# Design review: a nanobody against a DUF2255 family protein

The target is a DUF2255 family protein from Lactobacillaceae, possibly a single domain of it: MWTQEELDAIDQEDSLFISIPNAEGKMHKPTYIWGVSSNGSFYARGASGVTSKWYQAALVAKKAHIVIGSVEKDVILEFPTDIKTKINVDKAFRQKYNSYLDLMTSEAVSAATVKMIPIN

The starting binder is a nanobody (VHH): EVQLLESGGGLVQPGGSLRLSCAASGFSVDQGVMSWVRQAPGKGPEWVSGILSHDSPGYYADSVKGRFTISRDNSKNTLYLQMNSLRAEDTAVYYCARESLRKTSDPFAYRGQGTLVTVSS

Here is the predicted structure of the unmutated complex.
């Protein structure tokens, strides 16, 4: 479960990074991602949509390490496709971000939505 | 500290080409959204192009699409703007920026001093 301090950091940081383990457990180089909080949960999207290399790696590994400013956490990944989540995450992007909103809330990019669930 | 240094501007004829460079220090050019912004005399700043992540394509304003190409060299920590088929309307000071994306931020607060591009017949 995300703490309020962690949720505040998610909303205040432009610099969010994800590292995804390969089959041997080796972590890939941290990758810059876009992320928001919505209803007590953390969501990310790949700007290149479902063809994003980090998104494709996430689909296989289903877990990752994230860095948000000073916050570091291991997470389990879920891949919601329901319209209610899409609408709520779109709203959170519009509330947090000033630029690239047409892209980041587009059908193609929203298809690459990932929910981050903290381990422990 | 974050520093950005633009270079490569100059005087060029319509139809000509220039390549702008932006040397970055204090952060890596692949650790955020990097953009080019221009400001023509008597006008407000205009976003030109951006690159959003390490494997993202370049994105362009309609006015430059097909003529300009944004790229980066992570080994040199440098952002580039290749400008082809230049027009008089492209005359401006060009700034390299690390874009601040949050709603309440000045999006281009982290920018260099700029490099002047003059397109004149």
């Amino acid at each position: 479960m995300w703490t309020q301090e962690e949720l505040d950091a998610i909303d205040q940081e432009d610099s969010l990074f994800i590292s995804i383990p390969n089959a041997e457990g080796k972590m890939h180089k941290p990758t810059y991602i876009w992320g928001v909080s919505s209803n007590g949960s953390f969501y990310a999207r790949g700007a290149s949509g479902v063809t994003s290399k980090w998104y494709q790696a996430a689909l296989v590994a289903k877990k990752a390490h994230i860095v948000i400013g000073s916050v570091e956490k291991d997470v389990i990944l879920e891949f919601p496709t329901d319209i209610k989540t899409k609408i709520n995450v779109d709203k959170a992007f519009r509330q947090k971000y000033n630029s690239y909103l047409d892209l980041m809330t587009s059908e193609a990019v929203s298809a690459a939505t990932v929910k981050m669930i903290p381990i422990n | 500290e974050v520093q950005l240094l633009e270079s490569g501007g100059g005087l060029v004829q319509p139809g000509g080409s220039l390549r702008l460079s932006c040397a970055a220090s204090g952060f890596s050019v692949d650790q955020g959204v990097m953009s080019w912004v221009r400001q023509a005399p008597g006008k407000g700043p205009e976003w030109v192009s951006g690159i959003l992540s390490h494997d993202s394509p370049g994105y362009y304003a309609d006015s430059v699409k097909g003529r300009f190409t944004i790229s980066r060299d992570n080994s040199k920590n440098t952002l580039y703007l290749q400008m082809n088929s230049l027009r008089a309307e492209d005359t401006a000071v060009y700034y390299c920026a690390r874009e601040s994306l949050r709603k309440t931020s000045d999006p281009f607060a982290y920018r260099g001093q700029g490099t002047l591009v003059t397109v004149s017949s």

The site includes the target's strand residues Phe17 and Trp34, an acidic loop at Glu13 and Asp14, and a loop running from Tyr97 to Tyr100. The nanobody's CDR1 and CDR2 lie against aromatic side chains, while CDR3 reaches both loops. Numbering is sequential along each chain and follows no antibody scheme. All structures and binding outcomes here are computational estimates, and none has been measured.

## 1. p.His54Asn

His54 in the binder's CDR2 rests against target Thr31. Replacing it with asparagine is predicted to be harmless but no help, so the starting design stays. Asn54 finds no lasting partner, which suggests that the Thr31 contact contributes little.

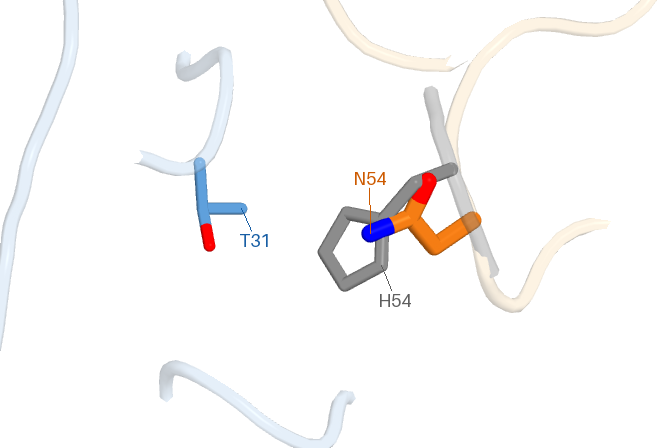
Binder p.His54Asn near target Thr31, with the old side chain gray, the new one orange and target residues blue. Dashes in these pictures mark polar contacts in a single prediction; the text counts only contacts that most of the models share.

## 2. p.Ser100Arg and p.Leu101His

In CDR3, Ser100 hydrogen-bonds to target Asp14. Its neighbor Leu101 lies against target Trp34, Tyr97 and Tyr100, and its backbone bonds to Asp14 and Asn98. The double mutation is expected to make no real difference and is not kept.

Arg100 forms a salt bridge with Asp14. His101 retains Trp34, Tyr97 and the Asn98 bond and adds a hydrogen bond to target Tyr32, while binder His54 leaves Thr31. The new polar contacts may simply offset those lost.

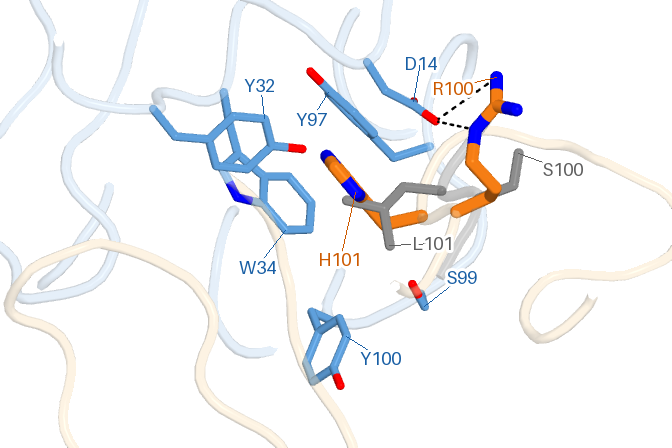
Binder p.Ser100Arg and p.Leu101His with target Asp14, Tyr32, Trp34 and Tyr97.

## 3. p.Asp30Glu and p.Arg102Tyr

Asp30 in CDR1 only grazes target Tyr32. Arg102 in CDR3 forms a salt bridge with target Asp14, bonds to the Gln12 backbone and lies along Gln12, Glu13 and Lys96. This variant is expected to be a weaker binder and is set aside.

No reliable bound arrangement emerges, so new contacts cannot be described. A rigid aromatic ring may fit poorly where flexible arginine lay, but this variant does not separate the two mutations.

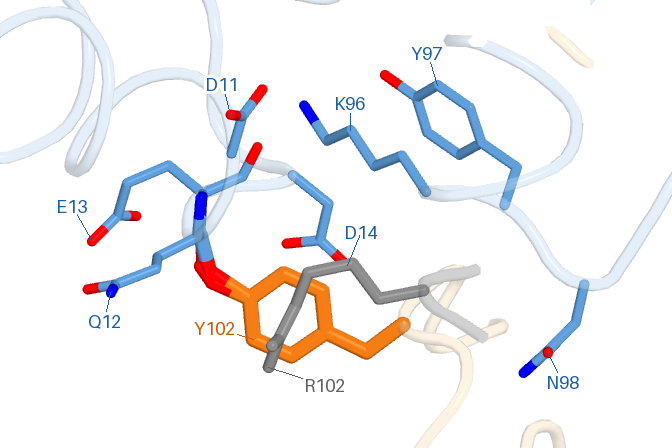
Binder p.Arg102Tyr with target Gln12, Glu13, Asp14 and Lys96.

## 4. p.Val33Met and p.Lys103Tyr

Val33 in CDR1 sits against target Trp34 and Tyr100. Lys103 in CDR3 touches target Asn98 and shares a backbone hydrogen bond with Lys96. Together the mutations are predicted to be very harmful, and the starting design remains the best so far.

Here too the binder cannot be placed with confidence. Both replacements add bulk, so crowding is plausible, though either or both could be responsible.

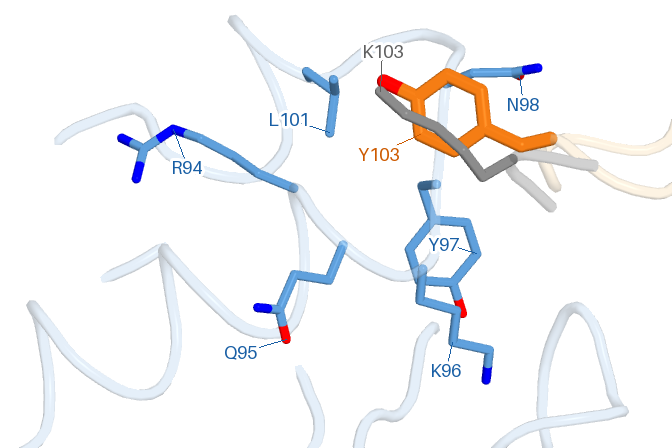
Binder p.Lys103Tyr beside the target stretch from Arg94 to Asn98.

## 5. p.Gln31Glu and p.Pro57Ser

Gln31 in CDR1 leans on target Phe17, and Pro57 in CDR2 just brushes target Ser48. Predicted binding is about the same, and neither mutation is carried forward.

Glu31 keeps the Phe17 contact, while Ser57 has no stable partner. Elsewhere, binder Trp47 loses target Tyr100 as binder Tyr59 gains it, and binder Val33 leaves Trp34 as binder Ser53 meets Tyr32. These and other shifts appear to balance out.

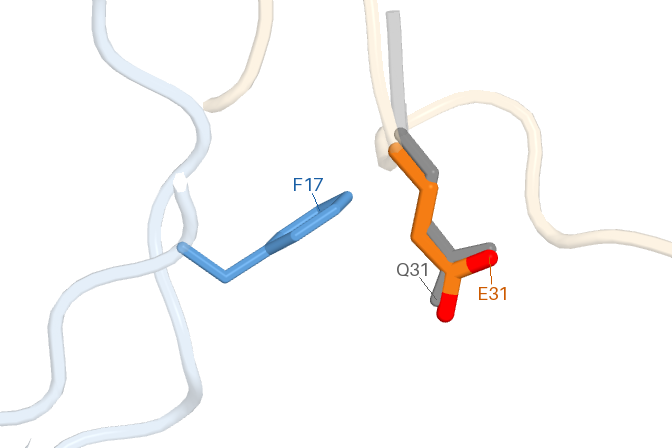
Binder p.Gln31Glu next to target Phe17.

## 6. p.Arg102Lys

Lysine preserves the positive charge of binder Arg102, which pairs with target Asp14 and touches Gln12, Glu13 and Lys96. The swap is expected to be neutral, so the starting design stands.

Lys102 still contacts Gln12 and Asp14 and bonds to the Gln12 backbone, but the salt bridge is gone. That ion pair is probably worth little, as is common where water competes for charged groups.

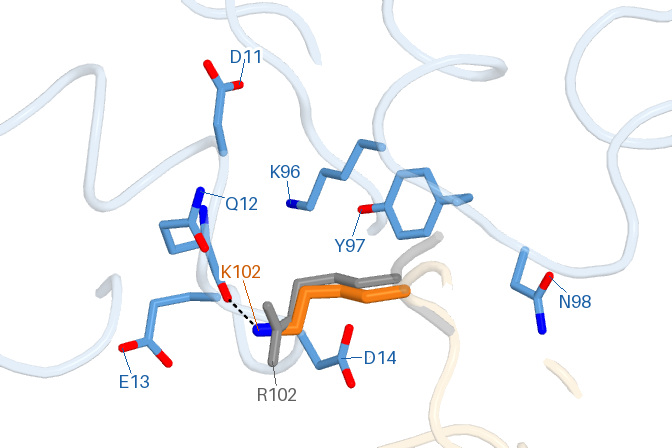
Binder p.Arg102Lys among target Gln12, Glu13, Asp14 and Lys96.

## 7. p.Arg102Leu

This mutation removes the charge from binder Arg102, which spans the target's acidic loop and Lys96. It is predicted to be helpful, and the variant becomes the best design so far.

Leu102 nestles against target Gln12, Asp14 and Lys96, and its backbone bonds to Asn98. New backbone hydrogen bonds also link binder Leu52 to Trp34 and binder Ser100 to Asn98, although Ser100 releases Asp14 and binder Glu99 releases target Ser99. A compact aliphatic side chain may suit the carbon portions of these polar target residues and let CDR3 settle more favorably.

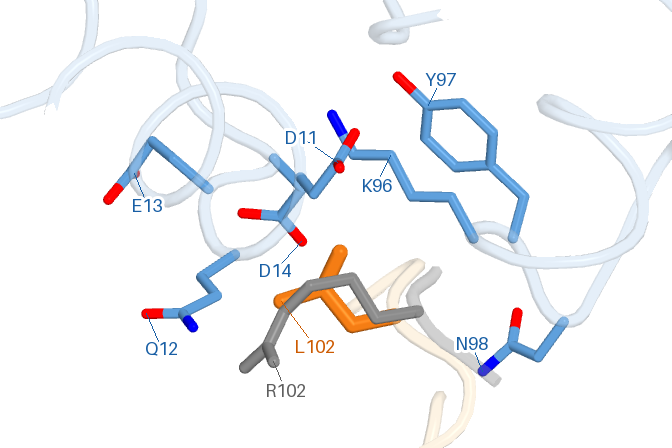
Binder p.Arg102Leu with target Gln12, Asp14, Lys96 and Asn98.

## 8. p.Glu99Val

Glu99 in CDR3 both touches and hydrogen-bonds to target Tyr100. Valine here is expected to hurt, so glutamate stays.

Val99 makes only a glancing contact with target Asp14. Being short and nonpolar, it probably cannot replace glutamate's polar link to the target loop carrying Ser99 and Tyr100.

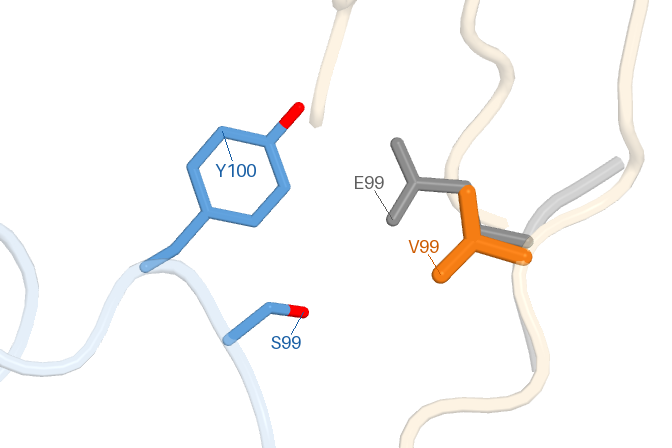
Binder p.Glu99Val near target Ser99 and Tyr100.

## 9. p.Leu52Pro

Leu52 in CDR2 lies against target Trp34 and Tyr100, and its backbone bonds to Trp34. The proline variant is expected to be a stronger binder, and Pro52 joins Leu102 in the best design so far.

Pro52 preserves those contacts and also reaches target Leu103. Binder Tyr59 gains contact with Tyr100, binder Trp47 loses its hydrogen bond there, and binder Glu99 switches from Tyr100 to target Ser99. The proline ring likely fits this hydrophobic patch while stiffening CDR2.

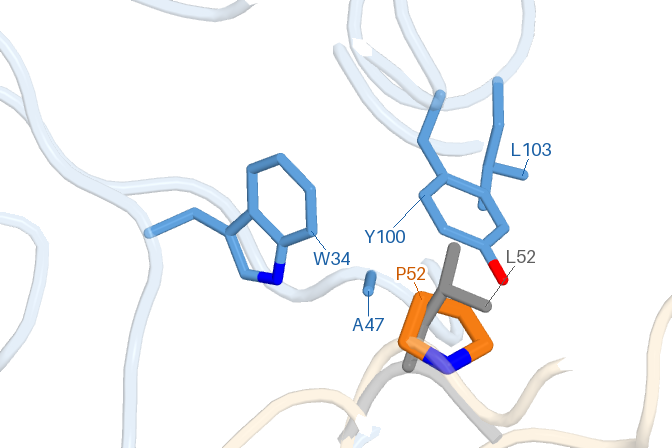
Binder p.Leu52Pro with target Trp34, Ala47, Tyr100 and Leu103.

## 10. p.Ser53Ile and p.Leu101Arg

Ser53 in CDR2 skims target Ala47 and Ser48. Binder Leu101 rests on Trp34 and Tyr97, with backbone bonds to Asp14 and Asn98. The pair is predicted to be harmful and is dropped.

Ile53 now meets Trp34 and Ala47, and Arg101 adds a salt bridge to Asp14 and hydrogen bonds to target Tyr32 and the Ile33 backbone. However, binder Val33, Ser56 and Glu99 lose their links to target Tyr32, Ser48 and Ser99, respectively. The larger side chains may gain local contacts at the expense of the surrounding fit, though neither can be blamed alone.

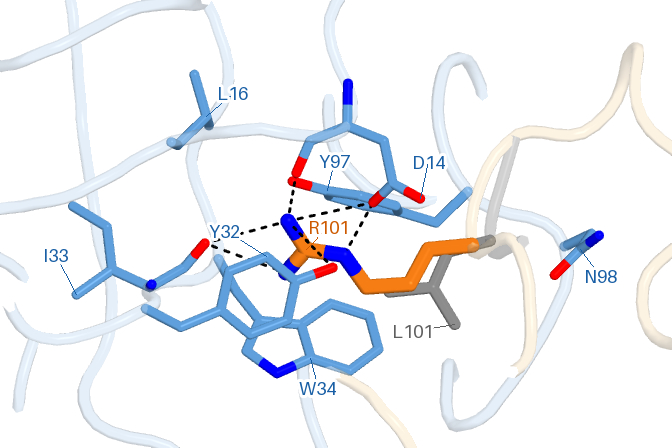
Binder p.Leu101Arg among target Asp14, Tyr32, Ile33, Trp34 and Tyr97.

## 11. p.Ser100Asn

In the best design so far, binder Ser100 is in only faint contact with target Asp14 and Asn98. Asparagine is expected neither to help nor to hurt, and this variant is not adopted. Asn100 bonds to Asn98 through its backbone, so the side chain itself seems to add little.

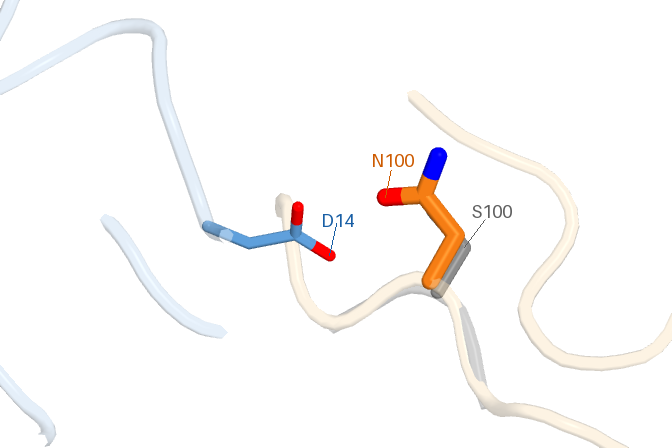
Binder p.Ser100Asn beside target Asp14.

## 12. p.Asp30Leu and p.Gly32Leu

In CDR1, Asp30 now forms a salt bridge with target Lys29, and Gly32 lightly touches target Tyr32. This variant is expected to be a much weaker binder and is discarded.

Leu30 has no steady partner, Leu32 scarcely reaches target Ser15 and Tyr32, and binder Val33 loses Tyr100. The cause could be the missing salt bridge, loop strain from replacing glycine, or both.

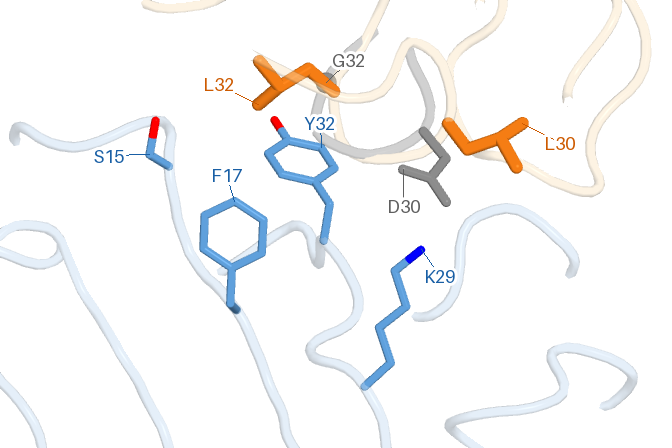
Binder p.Asp30Leu and p.Gly32Leu with target Ser15, Phe17, Lys29 and Tyr32.

## 13. p.Ser100Asn and p.Leu101Ala

Binder Ser100 sits at the fringe of Asp14 and Asn98, while binder Leu101 lies on Trp34 and Tyr97. Changing both is expected to help, and the pair is carried forward with Pro52 and Leu102.

Ala101 still touches both aromatic rings, and its backbone now bonds to that of target Ser99 as well as Asn98. Asn100 makes only marginal contacts. Binder Arg98 gains a bond to target Ser15, while binder Lys103 loses its bond to Lys96 and Val33 leaves Tyr100. Since p.Ser100Asn alone is predicted to be neutral, alanine is the likelier contributor, perhaps by letting the two backbones draw closer.

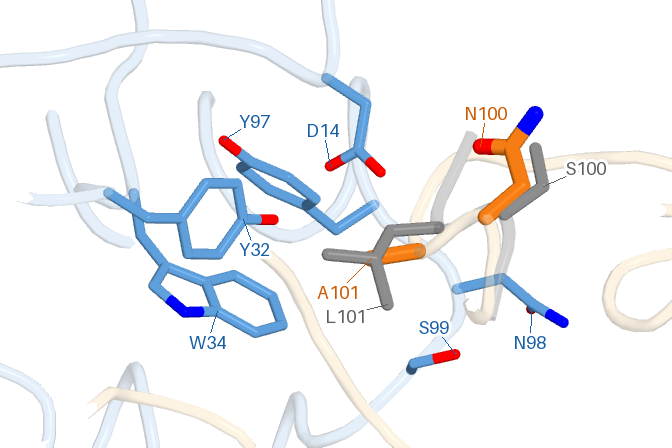
Binder p.Ser100Asn and p.Leu101Ala with target Asp14, Trp34, Tyr97, Asn98 and Ser99.

## 14. p.Asp30Glu

This mutation lengthens binder Asp30, the salt-bridge partner of target Lys29. It is predicted to be harmless, with no gain, so aspartate stays.

Glu30 keeps the salt bridge, suggesting that either acid serves. This also points toward Tyr102 as the problem in variant 3, although the surrounding sequence differs.

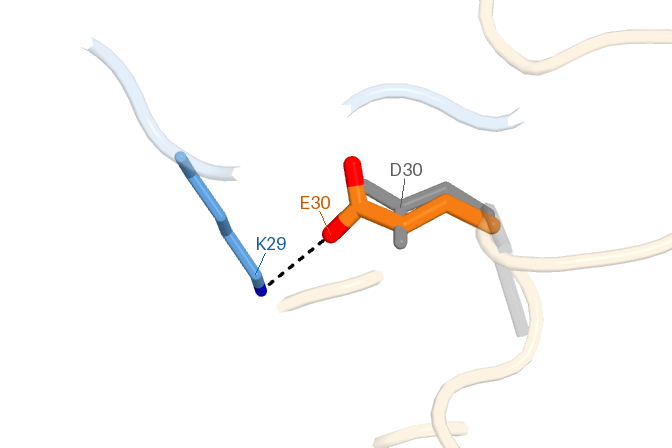
Binder p.Asp30Glu near target Lys29.

## 15. p.Ile51Tyr and p.Phe108Tyr

Ile51 in CDR2 only grazes target Tyr100, and Phe108 in CDR3 has no persistent target contact. The two mutations together are predicted to be helpful, and both are kept.

The tyrosines are as peripheral as the residues they replace, and binder Arg98 loses its bond to Ser15. The contacts do not explain the gain, and neither mutation can be credited separately.

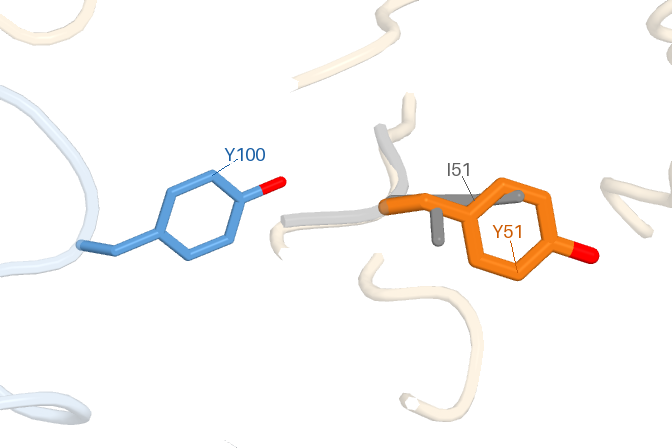
Binder p.Ile51Tyr near target Tyr100.

## The top-ranked design

Variant 15 ranks highest and is expected to be a far stronger binder than the start, with a confidently modelled interface. It carries p.Ile51Tyr, p.Leu52Pro, p.Ser100Asn, p.Leu101Ala, p.Arg102Leu and p.Phe108Tyr.

Its sequence is: EVQLLESGGGLVQPGGSLRLSCAASGFSVDQGVMSWVRQAPGKGPEWVSGYPSHDSPGYYADSVKGRFTISRDNSKNTLYLQMNSLRAEDTAVYYCARENALKTSDPYAYRGQGTLVTVSS

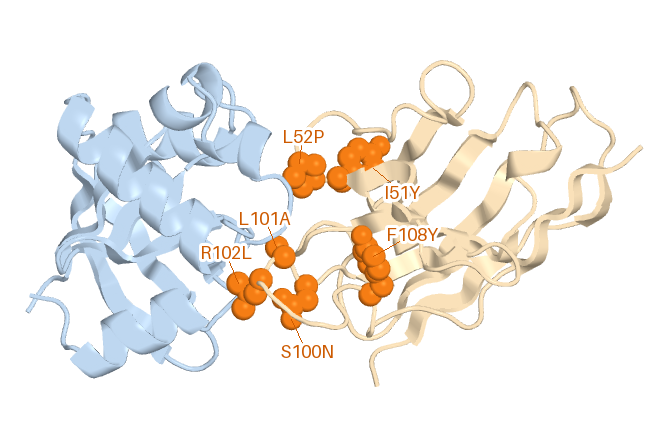
The whole final complex, with the target pale blue, the binder pale orange and side chains that differ from the start as orange spheres.

## What this target wants from a binder

The predictions favor compact nonpolar side chains and backbone hydrogen bonds at the center of the interface. Binder Pro52 covers target Trp34, Ala47, Tyr100 and Leu103, flanked by binder Val33 and Tyr59. In CDR3, a small Ala101 accompanies backbone pairing with target Asn98 and Ser99, and an aliphatic Leu102 lies against Asp14, Lys96 and Tyr97.

Around that center, the favored design keeps polar links: an acid at binder position 30 for target Lys29, binder Asp55 for target Ser48 and Lys53, binder Glu99 for target Ser99, and binder Lys103 for the target backbone at Arg94 and Tyr97. Tyrosines at binder positions 51 and 108 are favored as a pair, for unclear reasons.

The predictions argue against valine at binder position 99 and probably tyrosine at 102. They also disfavor the bulkier binder pairs Met33 with Tyr103, Ile53 with Arg101, and Leu30 with Leu32. Although target Asp14 looks like a natural partner for a positive charge, no variant that adds one nearby improves predicted binding.